# Mutating a minibinder against a fungal kinase domain

The surface this binder covers is mostly one helix, with methionine, alanine and leucine side chains running between charged ones, plus nearby loops and a short strand. It belongs to a fungal-type protein kinase domain-containing protein from Polyporaceae. Nothing here is measured: structures and outcomes alike are computer predictions.

Target sequence: MAISADAFENGYLLQPGTIFAALCDTGDLGKYHWLLYLCITRRTGYKFHATNQMGSIPWKYEYGPWDGPQSQRCITLTPIGRVEDWGVRSPQACVDDLHSILRNIPLTTPAVDKTTHDRFTCRTWFRAAIRKMDGMQKYVQCPDVDMLEEKLAKMAMAAELMNARDNALANPPTRIMKPTEFAAAWD

Starting binder, 90 residues: HRISERDREVILRYLDRLERAARRGDDDAAIDLLAELASFFKRSGLDDWYDAFQRIYRRARRSRNRDFLLSLIWALYEIFEDGGDDDFDN

The binder meets the target with its third and fourth helices and its C-terminal tail. Each variant is built from, and compared with, the best design so far: the parent sequence.

## I79N

Q: Binder I79, on helix 4, rests against target A158, L161 and M162. What does I79N do to predicted binding?

A: It impairs it severely, and no reliable pose emerges. A polar amide is probably a poor match for this greasy patch.

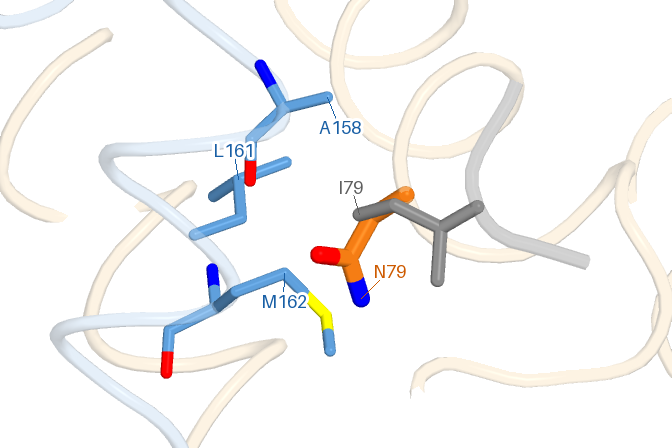
I79N laid onto the parent's pose, with the old side chain gray, the new one orange and target A158, L161 and M162 blue. The close-ups each come from a single predicted structure, whose polar contacts are dashed; the text follows the consensus of the predictions, so the two can differ.

## A52L

Q: Binder A52, on helix 3, touches target A164. True or false: A52L costs some predicted binding.

A: False; the model shows a gain. Leucine reaches target L161 and R165, probably filling space that alanine leaves empty, although binder I56 loses L161 and binder E78 loses target M155. A52L joins the parent sequence.

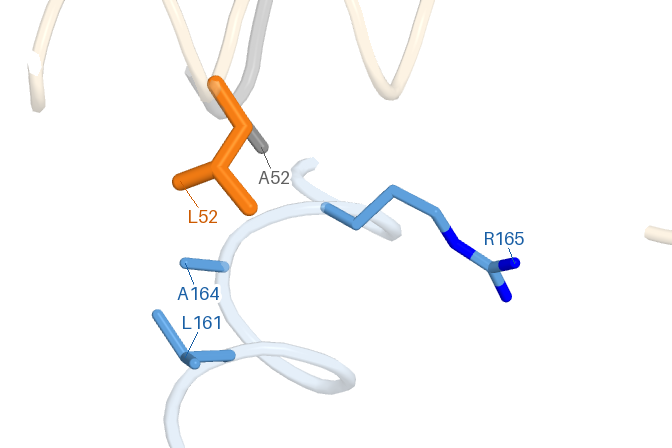
A52L beside target L161, A164 and R165.

## D85S

Q: Binder D85, in the tail, has no lasting target contact. Which is predicted to bind more tightly, D85S or the parent sequence?

A: The parent. Serine makes no lasting contact either, yet the pose shifts: binder D48 and L52 stop packing against target R165, and binder W49 leaves target M162. Why it shifts is unclear.

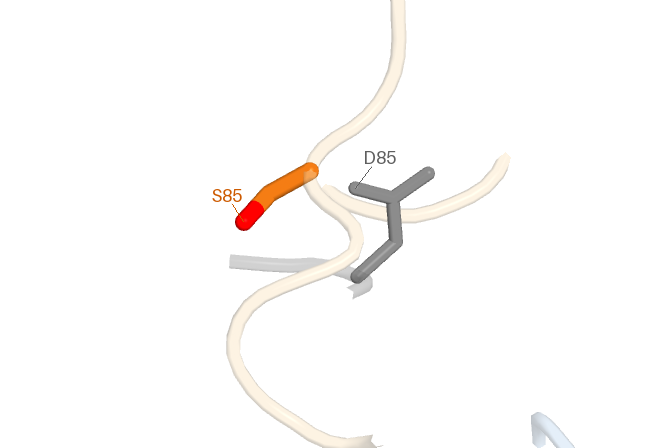
D85S, with no target residue close enough to draw.

## D48Q and R55E

Q: On helix 3, binder D48 forms a salt bridge with target R165 and lies near the like-charged D166. Binder R55 hydrogen-bonds to the backbone of target A164. How does D48Q with R55E affect modelled binding?

A: It weakens it. Glutamine still leans on R165 and hydrogen-bonds to its backbone, but the salt bridge is gone, and glutamate holds no steady contact. Either loss could be responsible.

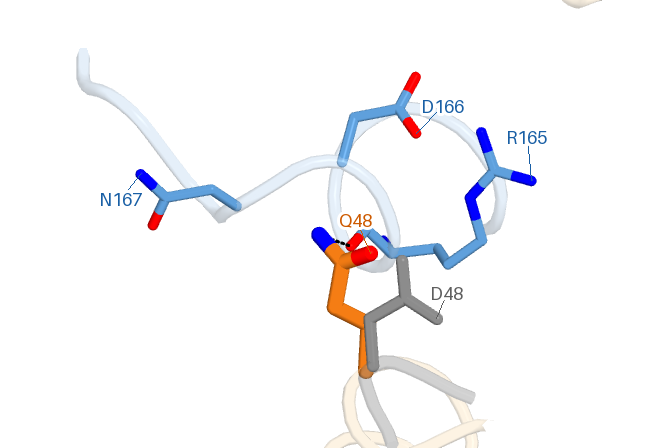
D48Q near target R165, D166 and N167.

## W74F

Q: Binder W74, on helix 4, lies against target K154. True or false: W74F lowers predicted affinity.

A: False; predicted affinity rises. Phenylalanine keeps the contact, and binder E78 gains a salt bridge to K154. The smaller ring may give the lysine room to reach that partner. W74F is carried forward.

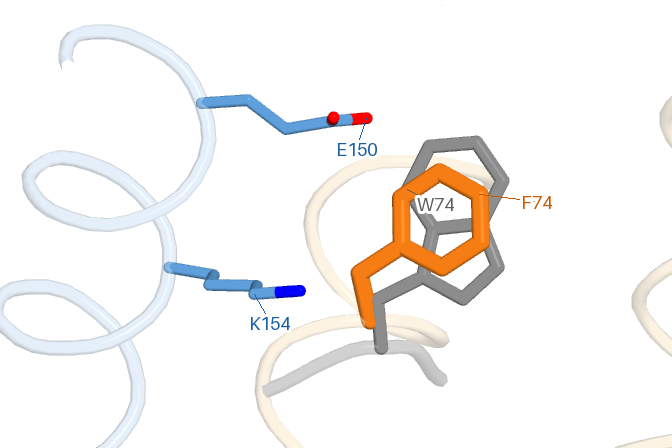
W74F with target E150 and K154.

## A75G and G83T

Q: Binder A75, on helix 4, nestles against target M157 and A158, while binder G83 in the tail has no stable contact. Is the A75G/G83T variant or its parent expected to bind better?

A: The parent. The variant takes a different pose, with G75 only grazing target L161 and T83 finding no steady partner. Glycine removes a packing methyl group and may loosen the helix, but the two mutations cannot be separated here.

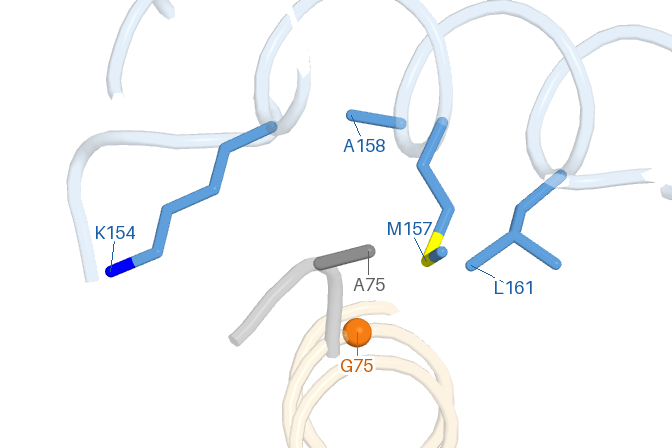
A75G facing target K154, M157, A158 and L161.

## S71L

Q: Binder S71, on helix 4, only brushes target M157. What is the predicted effect of S71L on binding?

A: It improves it. Leucine settles against target G30, A153, K154 and M157, apparently filling a largely nonpolar hollow between loop and helix. S71L enters the parent sequence.

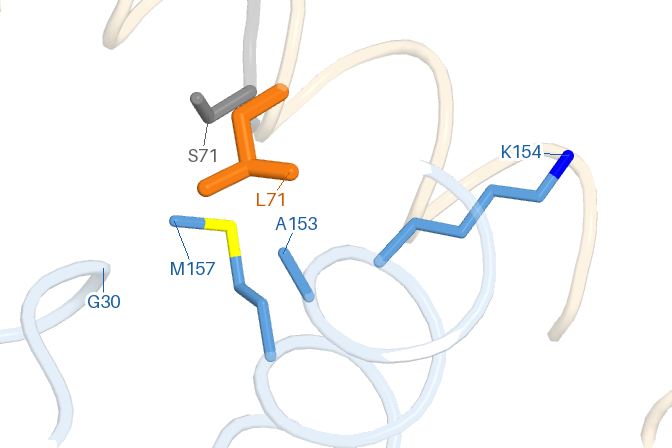
S71L among target G30, A153, K154 and M157.

## G84A

Q: Binder G84, in the tail, makes no consistent target contact. True or false: G84A gives up some computed binding.

A: False; computed binding is about the same. Alanine also stays clear of the target, so its methyl group seems to have little to do. The parent keeps glycine.

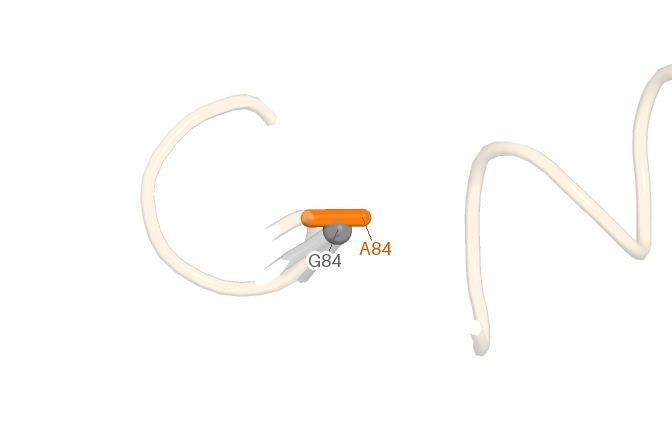
G84A, with no target residue within drawing range.

## D85S and D87Y

Q: In the tail, binder D85 has no steady partner and binder D87 forms a salt bridge with target K178. Which has the higher predicted affinity, D85S/D87Y or the parent?

A: The variant. Tyrosine lies against target M155, M177 and K178 and hydrogen-bonds to the K178 backbone, while S85 remains unengaged. Binder D86 takes over the salt bridge to K178, and binder D48 gains one to target R165, though binder F88 loses a backbone hydrogen bond to target R175.

Since D85S alone fares worse in an earlier parent, tyrosine is the likelier contributor, but it is not tested alone. Both mutations are kept.

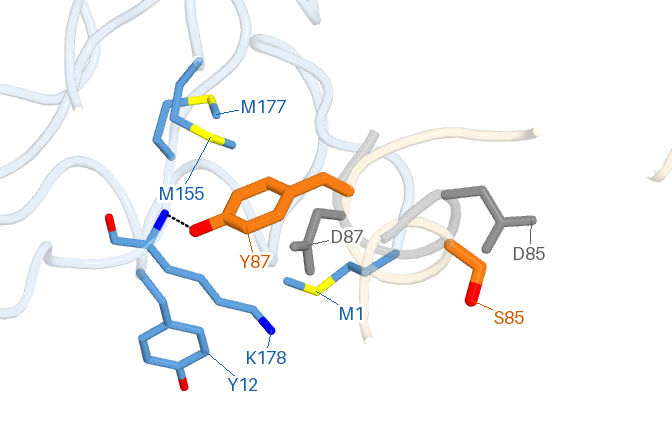
D87Y and D85S, with target residues including M155, M177 and K178.

## L71N

Q: Binder L71 sits against target G30, A153, K154 and M157. What happens to modelled binding with L71N?

A: It drops sharply. Asparagine merely skims M157, and binder Y87 and F88 lose target M155. Like serine before it, a small polar side chain seems unable to fill this hollow.

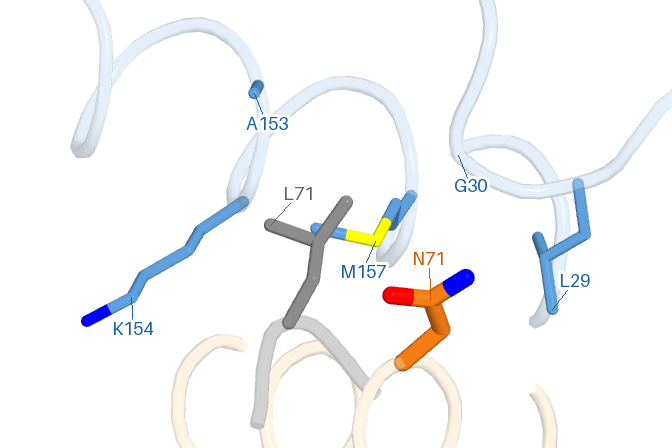
L71N near target L29, G30, A153, K154 and M157.

## D89V

Q: Binder D89, near the tail's end, makes only glancing contact with target M162. True or false: D89V reduces predicted binding.

A: True, and by a lot. Valine reaches target M177 and K178, but the pose shifts, with binder Y87 losing K178 and binder E78 losing target M155. The new nonpolar side chain may pull the tail out of a better arrangement.

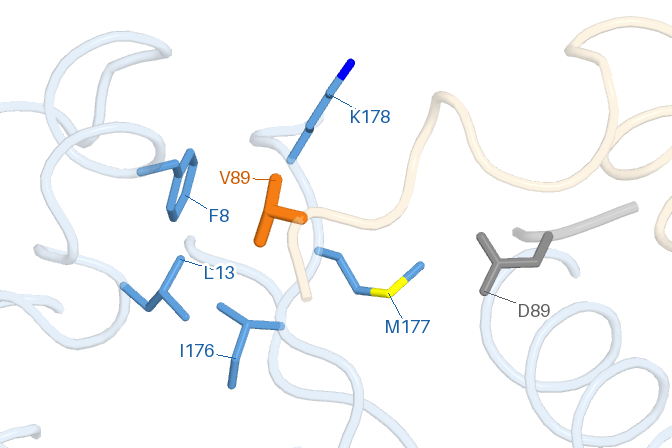
D89V, with the old binder laid onto the new pose, near target I176, M177 and K178.

## I56V and I79V

Q: Binder I56, on helix 3, touches target L161, and binder I79 touches target A158, L161 and M162. Is I56V/I79V or the parent predicted to hold on more tightly?

A: The parent, by a wide margin. The variant has no dependable pose. Each mutation removes a carbon next to L161, but this pair cannot tell us which one matters.

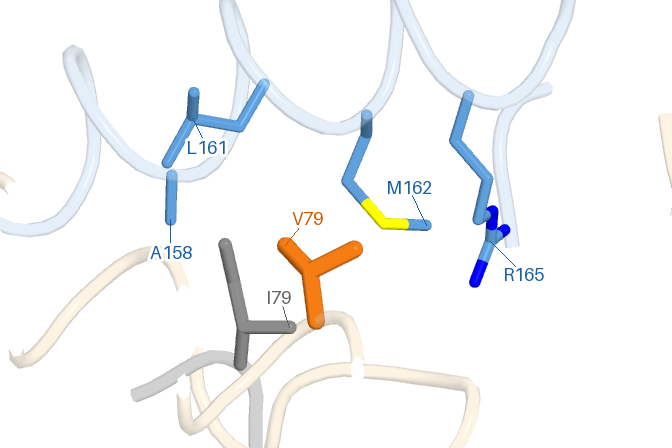
I79V from the double mutant, with target A158, L161, M162 and R165.

## W49Y

Q: Binder W49, on helix 3, presses against target M162 and R165. How does W49Y change expected binding?

A: It weakens it greatly, leaving the model unable to place the binder with confidence. Tyrosine's smaller ring and polar hydroxyl may cover the methionine and the arginine's carbon chain less well than tryptophan does.

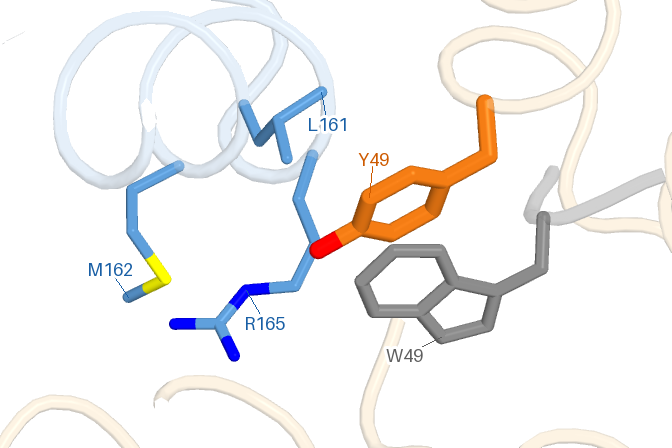
W49Y beside target L161, M162 and R165.

## I79V

Q: Binder I79 spans target A158, L161 and M162. True or false: I79V on its own costs predicted binding.

A: True; the predicted loss is large. Valine keeps A158 and M162 but no longer reaches L161. Binder W49 also loses M162, and the salt bridge from binder D48 to target R165 breaks. Taken with I79N, this suggests the position needs both nonpolar character and isoleucine's reach.

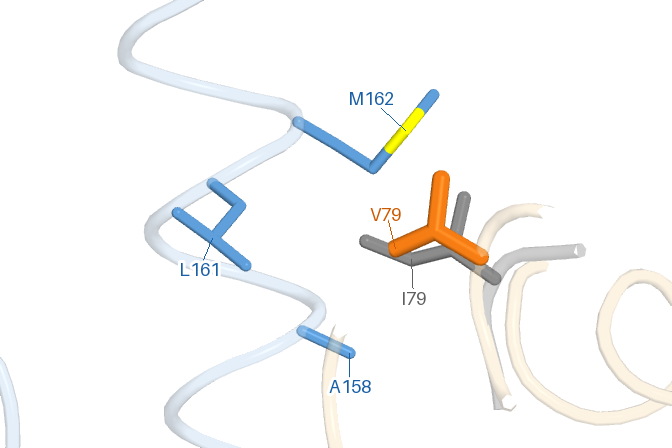
I79V with target A158, L161 and M162.

## I56V

Q: Binder I56 rests on target L161. Which binds more tightly in the model, I56V alone or the parent?

A: Neither; they look about equivalent. Valine only grazes L161, so this contact appears to matter little, and I79V is enough to account for the double mutant's result. The parent keeps isoleucine.

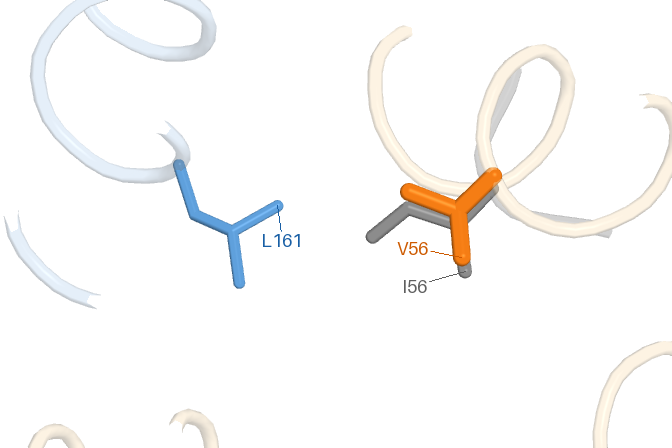
I56V next to target L161.

## I11A

Q: Binder I11, on helix 1, has no persistent target contact. What does I11A mean for predicted binding?

A: It falls steeply. Alanine makes no steady contact either, and the loss of contact between binder F74 and target E150 hardly explains the drop. I11 may help pack the binder's own helices together.

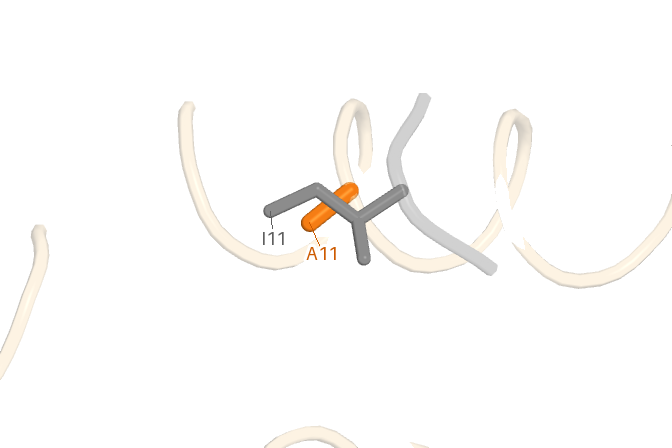
I11A, with no target residue near enough to show.

## What this target wants from a binder

The best design carries A52L, S71L, W74F, D85S and D87Y. It is predicted to bind far better than the starting design, with a confidently modelled interface.

Final sequence: HRISERDREVILRYLDRLERAARRGDDDAAIDLLAELASFFKRSGLDDWYDLFQRIYRRARRSRNRDFLLLLIFALYEIFEDGGSDYFDN

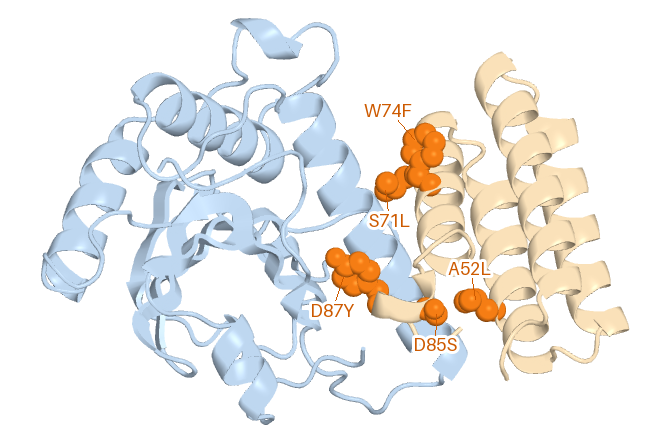
The final complex, with the target pale blue, the binder pale orange and side chains that differ from the start as orange spheres.

The predictions favor close nonpolar packing along the target's helix. On the binder, that means isoleucine at 79 against target A158, L161 and M162, tryptophan at 49 over target M162 and R165, and leucines at 52 and 71. Phenylalanine is preferred to tryptophan at 74, beside target K154, while position 56 tolerates valine.

Around this center, the favored design pairs acidic side chains with the target's basic ones: binder D48 with R165, E78 with K151 and K154, and D86 with K178. Its tail lays Y87 and F88 across the target's methionines. These contacts are not tested one at a time.

The predictions argue against small polar residues at binder positions 71 and 79, valine at 79 or 89, tyrosine at 49, and the pairs D48Q/R55E and A75G/G83T. They also counsel care away from the interface, where I11A and D85S on its own each lower modelled binding without any steady contact with the target.